User: The target is quercetin 2,3-dioxygenase: MTVLETTQSNSSAIAALHKASVVKSGGGYRAEQGSDYEPGVNAETVGSKSLWLGMITLPAGKRTRAHVHEHHETALYMLSGDELELWTGDELQYRDIVRPGDYIFIPANMLHVAVNRGAQPAVFIGSRNEATAQESVVLRPEMDRKVP

The starting antibody Fv, numbered sequentially along each chain, is: VH: QVQLQQSDAELVKPGASVKISCKASGYDFTRQFLHWVKQKPEQGLEWIGYILAVVNRIKYNEKFKGKATLTADKSSSTAYMQLNSLTSEDSAVYFCKMYSKNYWGQGTTLTVSS VL: DIVMTQSQKFMSTSLGNRVSVTCKASQNVGSVVAWFQQKPGQSPKTLIYSASRRASGVPDRFTGSGSGTDFTLTINNVQSEDLAEYFCQQYDDYPYTFGGGTKLEIK

The predicted pose of the binder on its target:
């Protein structure tokens, strides 16, 4: 007799010990700022309390609208694509070039625009500490013109 | 330097299938969008679709769904396009390409003839 | 499907001249257009993307312009090696579509 097997067999609460969840890819949507999102891990898919993890795509030749995320931090890893321009700052005065293999950190309330001037989609693995599918996005349309 | 080497020309009968290969060298092809393009002299160029092998994302031109099947073998850095139920309309030169590096394969000529 | 139209199927010019190849989209595609060069017996080569950005290794004499529906590839100081067919392509929306091509002869 194994103690673990007997304990789990005789207690439904222990038999509900949470195993990892494997989420198959599927389903996606266009976010307000203009990127395509394919969630994997979030509150709706696995009951996550704090984490969102998914695929984020900025189509070839497209750019996001200027925006902030009020209530979460964002981390991204660029998986595929050409170069991406990331513009940040209260006046969008900082420009960074992101390439496949690079990481991005965007603090809460940081104004940003992503620009894909390439001929391929820019594909990221993205994460944030706001678990719900709908994120806190505040558009700043008056700032769109600051990015050429 | 990235190089895309395609399989040799094919002469096949109507109704058959063919599998065209595109071997990438000199780069991690799994994180590149690899596109397939059909060229006929009178119809010009047609985009068939792409594959992004690292996450097995495949996009087809709706016109080629059911005609073409895109796959990749990561271990050999080779992409494949299978064309089914061949007719004379499938006779063309087929290219693989990577946009960001300005690389095209040399082309594979397919001739469908009785 | 977005139709890309190159109304000039053939063009002829002399060395050193300037030529413009035009392409019209059936709907607004912003600046999401590429140009390709295909020399006889060869694979295509990307010249321009995003309407006006030169691909790596493309000479400065090739320039692209336009936005919306009307696009132009301009070749300044035409050289003998520019004998080719030129195609535009939109990649704004699926399926990606090409123009019918413009064959440039040099006399």
């Amino acid at each position: 007799m194994t103690v673990l097997e007997t304990t789990q067999s005789n207690s439904s609460a222990i038999a509900a010990l949470h195993k990892a969840s494997v989420v198959k890819s599927g389903g996606g949507y266009r976010a307000e700022q203009g990127s395509d999102y394919e969630p994997g891990v979030n509150a709706e898919t696995v009951g996550s309390k704090s984490l969102w993890l998914g695929m984020i795509t900025l189509p070839a030749g497209k750019r996001t609208r200027a925006h902030v995320h009020e209530h979460h931090e964002t981390a991204l890893y660029m998986l595929s694509g050409d170069e991406l321009e990331l513009w940040t700052g209260d006046e969008l005065q900082y420009r960074d070039i992101v390439r496949p293999g690079d990481y991005i950190f965007i603090p809460a309330n940081m104004l940003h625009v992503a620009v894909n001037r390439g001929a391929q989609p820019a594909v990221f693995i993205g994460s944030r500490n706001e678990a719900t599918a709908q994120e806190s996005v505040v558009l700043r349309p008056e700032m769109d013109r600051k990015v050429p | 330097q990235v190089q895309l080497q395609q399989s040799d020309a094919e002469l096949v009968k109507p109704g058959a299938s063919v599998k065209i290969s595109c071997k990438a060298s000199g780069y991690d092809f799994t994180r590149q969008f690899l596109h397939w393009v059909k060229q006929k002299p009178e119809q010009g160029l047609e985009w068939i679709g792409y594959i992004l092998a690292v996450v097995n994302r495949i996009k087809y031109n709706e016109k080629f769904k059911g005609k073409a099947t895109l796959t990749a073998d990561k271990s050999s850095s080779t992409a494949y396009m299978q064309l089914n139920s061949l007719t004379s309309e499938d006779s063309a030169v087929y290219f693989c390409k990577m946009y960001s590096k300005n690389y095209w394969g040399q082309g594979t000529t397919l001739t469908v003839s009785s | 499907d977005i139709v890309m139209t190159q109304s000039q199927k053939f063009m002829s010019t002399s060395l050193g001249n300037r030529v413009s190849v035009t392409c019209k989209a059936s709907q607004n595609v912003g600046s999401v257009v590429a140009w390709f060069q295909q020399k006889p017996g060869q694979s295509p080569k990307t010249l321009i993307y995003s309407a006006s950005r030169r691909a790596s290794g493309v000479p400065d004499r090739f320039t692209g312009s336009g936005s919306g529906t009307d696009f132009t590839l301009t070749i300044n100081n035409v050289q003998s090696e520019d004998l080719a067919e030129y195609f535009c392509q939109q990649y704004d929306d699926y399926p990606y579509t090409f123009g019918g091509g413009t064959k440039l002869e040099i006399k």

Expert: All structures and binding changes here are computed predictions, not laboratory measurements.

User: Is heavy F33L predicted to be favourable or unfavourable for binding?

Expert: Strongly unfavourable. In CDR-H1, F33 rests against target Q120, P121 and V123. With leucine, the model finds no reliable binding arrangement, suggesting that this patch needs the broad aromatic ring.

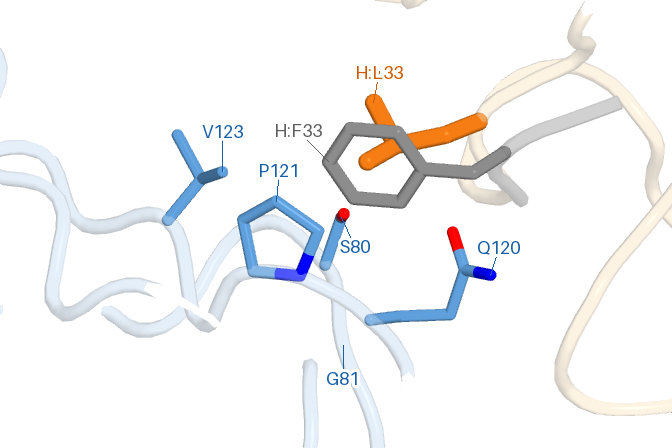
Heavy F33L near target Q120, P121 and V123, with the old side chain gray, the new one orange and target residues blue. Dashes in these pictures mark polar contacts in a single prediction; some don't hold up in repeat predictions, and the text doesn't count them.

User: Would heavy Y99F with light Y91K be expected to hold the target more firmly?

Expert: No, far less firmly. Heavy Y99 in CDR-H3 only grazes target A119 and Q120, while light Y91 in CDR-L3 lies against target A60 and A119. The variant cannot be placed reliably. Lysine's charge may suit those alanines poorly, but neither mutation is isolated.

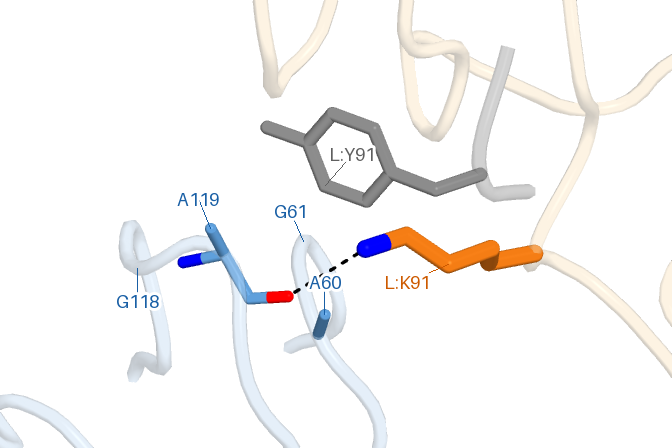
Light Y91K near target A60 and A119.

User: Should light R53Q be considered a predicted gain-of-binding variant?

Expert: No, it loses much of its predicted binding. R53 in CDR-L2 sits near target R117, so removing its positive charge might seem helpful. Yet the modelled complex becomes uncertain, which the contacts do not explain.

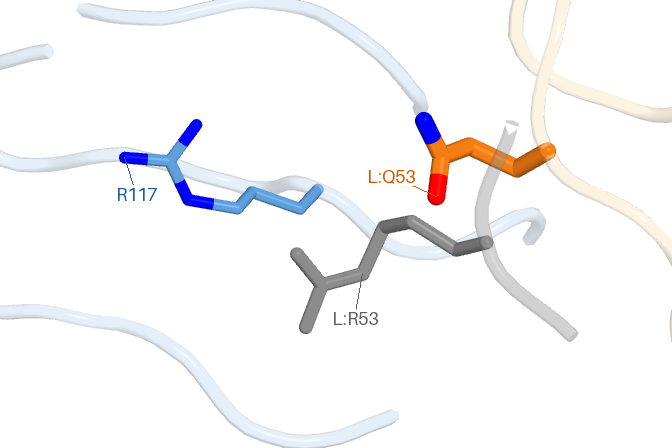
Light R53Q near target R117.

User: Is light Y91Q favourable or unfavourable in the predictions?

Expert: Very unfavourable, with no dependable structure for the complex. Flexible, polar glutamine probably cannot replace the ring's packing against target A60 and A119.

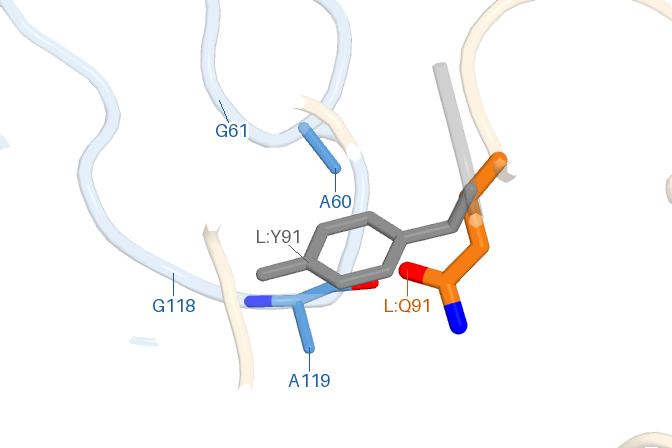
Light Y91Q near target A60 and A119.

User: Would heavy Y99G give a firmer modelled hold?

Expert: Yes, firmer, and it becomes the template for further mutations. Tyrosine only brushes target A119 and Q120, whereas glycine's backbone hydrogen-bonds to Q120. Light Y49 also gains packing against target R117. Removing the bulky side chain may let CDR-H3 settle closer.

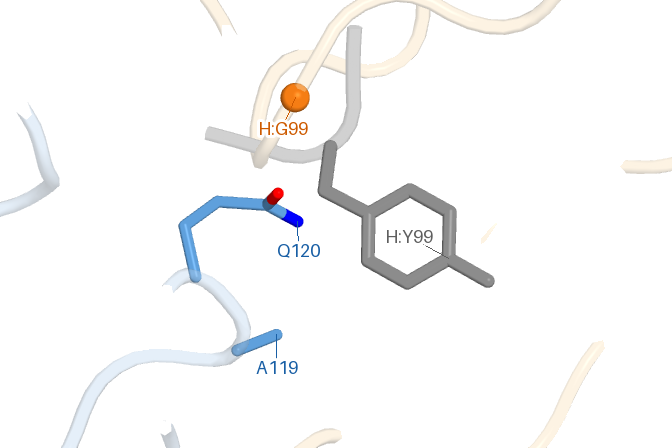
Heavy Y99G near target A119 and Q120.

User: Does heavy V54L/G99D/S100R count as a computed gain of binding?

Expert: No, as a large loss. In the template, heavy V54 in CDR-H2 touches target L79, while heavy G99 and S100 hydrogen-bond to target Q120 and D82, respectively. No convincing complex emerges for the variant. Larger, charged residues may crowd CDR-H3, though the leucine could also contribute.

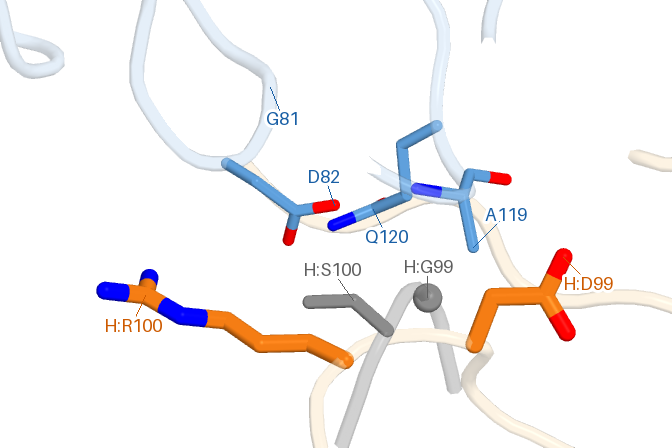
Heavy G99D/S100R near target D82 and Q120.

User: Is heavy R31F/V55I with light V32L/R53K predicted to be favourable?

Expert: No, highly unfavourable, and its placement is uncertain. Heavy R31 hydrogen-bonds to target Y77, which phenylalanine's side chain cannot do. However, heavy V55, light V32 and light R53 also touch target M55, G61 and R117, respectively, so the cause is unresolved.

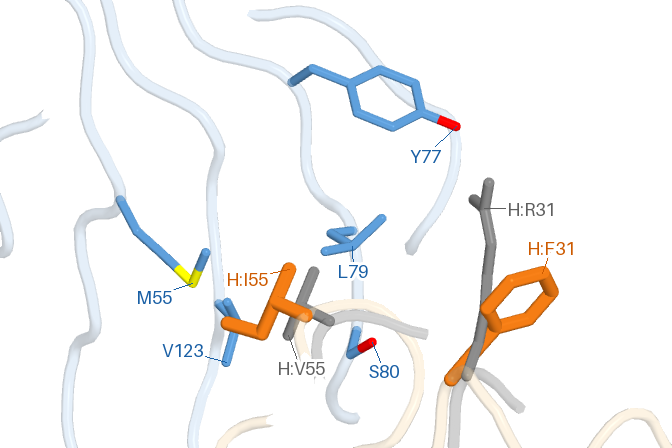
Heavy R31F/V55I, overlaid on the template's pose, near target M55, Y77 and L79.

User: Would heavy F33M/H35M with light Y49A/Y91K be expected to grip more firmly?

Expert: No, much less firmly. The mutations remove rings that meet target Q120, P121 and V123 on the heavy side, and A60, R117, G118 and A119 on the light. Methionine is also a poor substitute for heavy H35's hydrogen bond to target Q120. Without a trustworthy structure, any of these could be responsible.

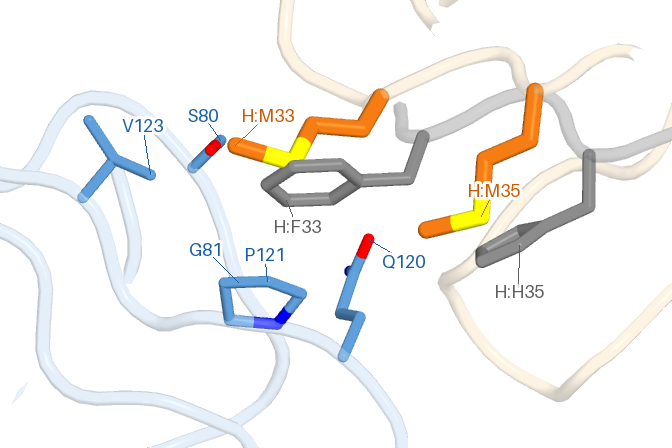
Heavy F33M/H35M near target Q120, P121 and V123.

User: Is heavy D28N/R57M a gain-of-binding variant in the model?

Expert: Yes, it gains predicted binding and becomes the template. In CDR-H2, R57 forms a salt bridge with target E38 and a hydrogen bond to T57. Methionine instead lies against target M55 and V123. Heavy L52 also reaches V123, while light Y49 loses its packing against target R117. Nonpolar contact may suit this strand surface better, although D28N, with no lasting contact, could contribute.

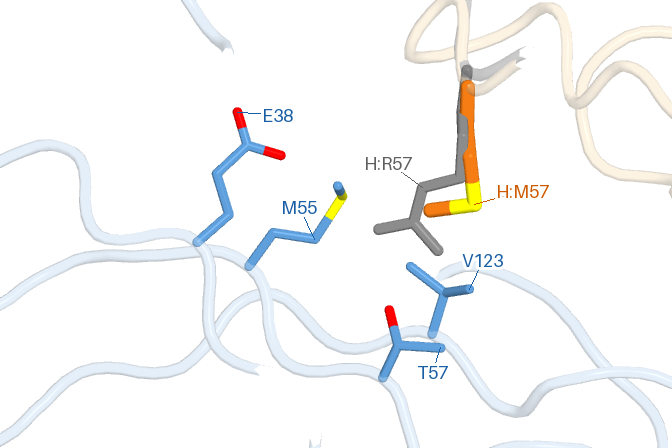
Heavy R57M near target E38, M55, T57 and V123.

User: Is heavy M57T/K97P with light Y91V computed to be favourable or unfavourable?

Expert: Neither; it looks neutral, so the template stays. Heavy T57 only skims target M55, and heavy P97 loses lysine's faint contact with target Q120. Light V91 keeps target A119 but loses A60. Possibly compensating, heavy S100 hydrogen-bonds to target Q120, and light R53 exchanges its closeness to target R117's charge for a salt bridge with E83.

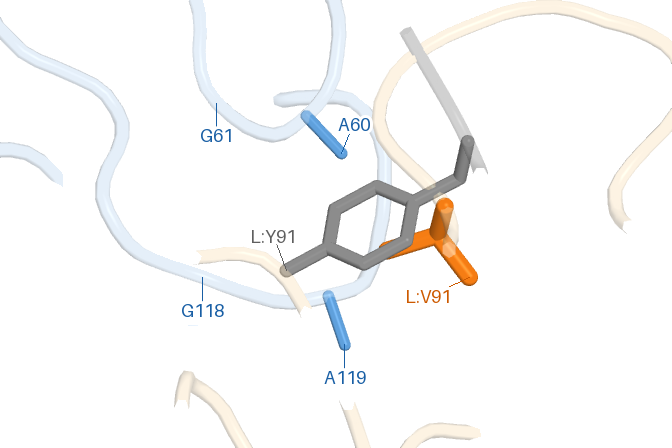
Light Y91V near target A60 and A119.

User: Would light V32I/R53Y/Y91D/Y94K tighten the predicted hold?

Expert: No, it weakens it greatly, leaving no credible arrangement. In the template, light V32 meets target G61, light R53 meets R117, and light Y94 grazes P121. Aspartate at light 91 may fit poorly beside target A60 and A119, echoing glutamine, but its effect is not isolated.

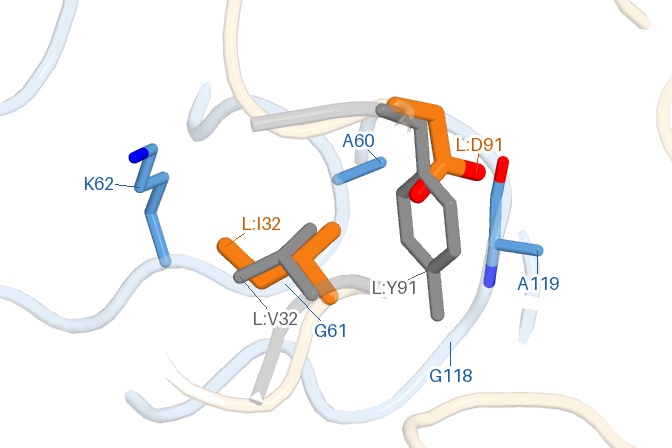
Light V32I/Y91D, overlaid on the template's pose, near target A60, G61 and A119.

User: On the current template, is heavy F33L a predicted gain of binding?

Expert: No, again a large loss. This time the complex can be modelled: leucine keeps target P121 but loses Q120 and V123. That supports the idea that the ring's breadth matters.

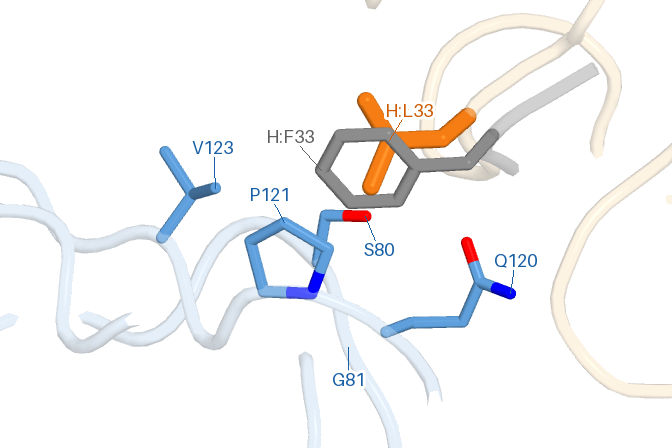
Heavy F33L near target Q120, P121 and V123.

User: Is heavy Q32E with light V32N/A55L expected to be favourable or unfavourable?

Expert: Favourable, and it becomes the template. In CDR-L1, N32 keeps valine's contact with target G61 and adds a hydrogen bond to its backbone, although light S50 loses its bond to the backbone of target R117. An amide plausibly suits glycine's accessible backbone. The other mutated positions make no persistent contact, but could act indirectly.

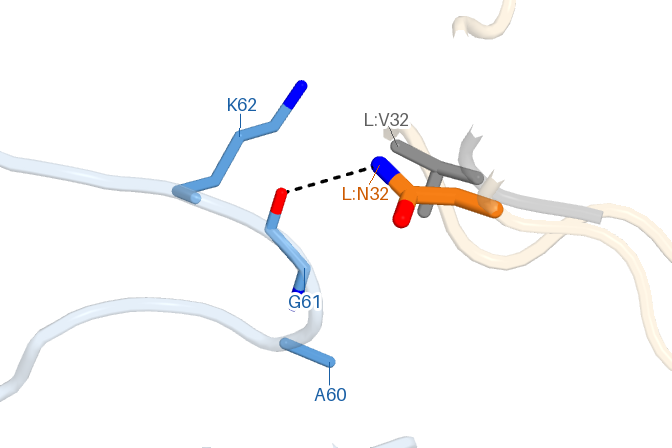
Light V32N near target A60, G61 and K62.

User: Would heavy T30A/V54I with light V29I/Y94D hold more firmly in the model?

Expert: Yes, more firmly, making this the new template. Heavy I54, like valine, rests on target L79. Heavy 30 and light 29 still lack stable contacts, and light D94 loses tyrosine's slight touch on target P121. Meanwhile, heavy F33 gains target S80 and G81, and light Y49 regains target R117. The interface may settle more snugly, with no single mutation clearly responsible.

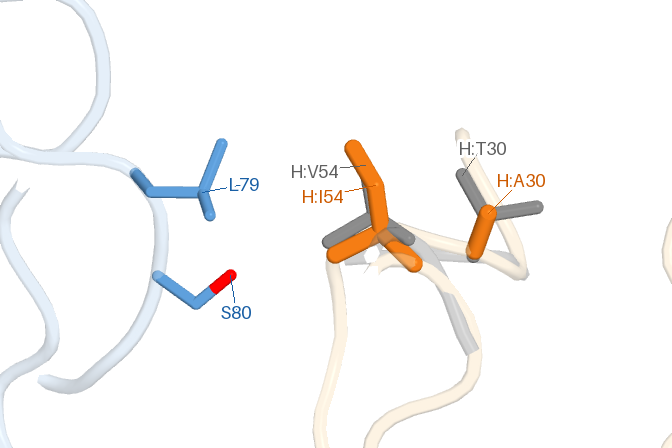
Heavy T30A/V54I near target L79 and S80.

User: Should light Y49F/Y96F be considered a predicted gain of binding?

Expert: No, it looks neutral and is not kept. Framework residue F49 touches target G118 as well as R117. In CDR-L3, F96 loses tyrosine's hydrogen bond to the backbone of target A119 and most of its packing there. These changes may cancel.

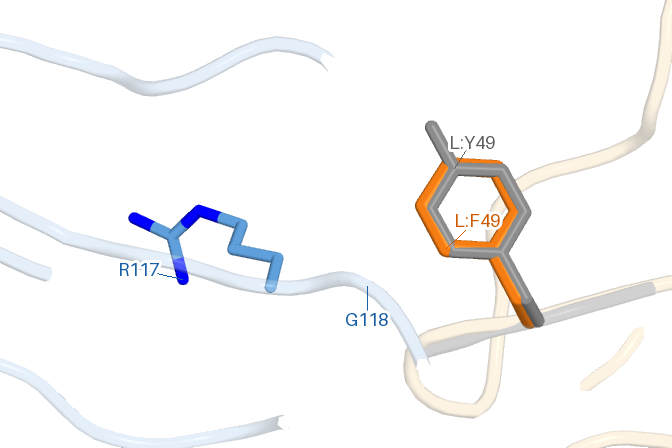
Light Y49F near target R117 and G118.

User: Is light N32S/Y49W favourable or unfavourable for computed binding?

Expert: Neither, so the template stands. The shorter serine loses the hydrogen bond to target G61. Tryptophan spreads beyond target R117 onto E83 and G118, while light R53 stops packing against R117. The wider contact may simply offset the losses.

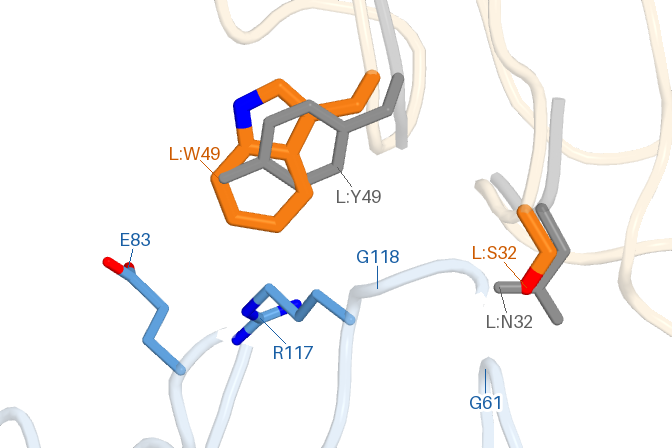
Light N32S/Y49W near target G61, E83, R117 and G118.

User: Which design is best overall?

Expert: The one carrying heavy D28N/T30A/Q32E/V54I/R57M/Y99G and light V29I/V32N/A55L/Y94D. Its interface is confidently modelled, and it is predicted to bind far better than the start: VH: QVQLQQSDAELVKPGASVKISCKASGYNFAREFLHWVKQKPEQGLEWIGYILAIVNMIKYNEKFKGKATLTADKSSSTAYMQLNSLTSEDSAVYFCKMGSKNYWGQGTTLTVSS VL: DIVMTQSQKFMSTSLGNRVSVTCKASQNIGSNVAWFQQKPGQSPKTLIYSASRRLSGVPDRFTGSGSGTDFTLTINNVQSEDLAEYFCQQYDDDPYTFGGGTKLEIK

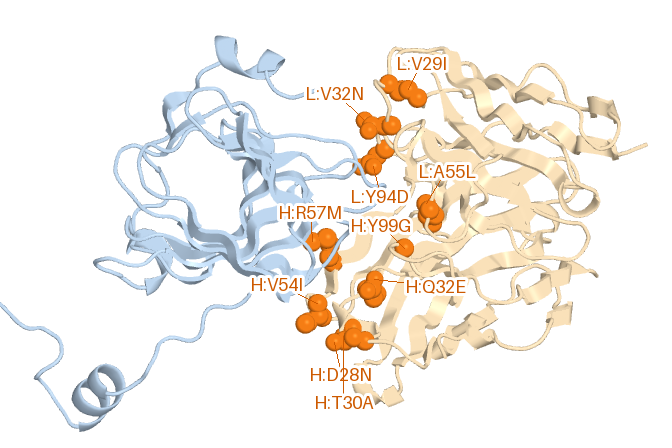
The final complex, with the target pale blue, the binder pale orange and side chains that differ from the start as orange spheres.

User: What does this target want from a binder?

Expert: The predictions favour an aromatic ring at heavy 33, spanning target S80, G81, Q120, P121 and V123. Beside it, they favour nonpolar residues at heavy 52, 54, 55 and 57, against target S80, L79, M55 and V123.

Polar partners complete the site. Heavy R31 bonds to target Y77, while heavy H35 and the backbone of a small heavy G99 bond to target Q120. Light N32, Y91 and Y96 reach the target backbone at G61, R117 and A119, and light D92 pairs with target K62. Light 49 appears to accept different aromatic rings against target R117.

The predictions argue against leucine at heavy 33 and glutamine at light 53, where arginine ultimately pairs with target E85. They also disfavour glutamine at light 91, although valine is tolerated in one combination. Charges at light 91 or heavy 99 and 100 look risky too, but that evidence comes only from combined mutations.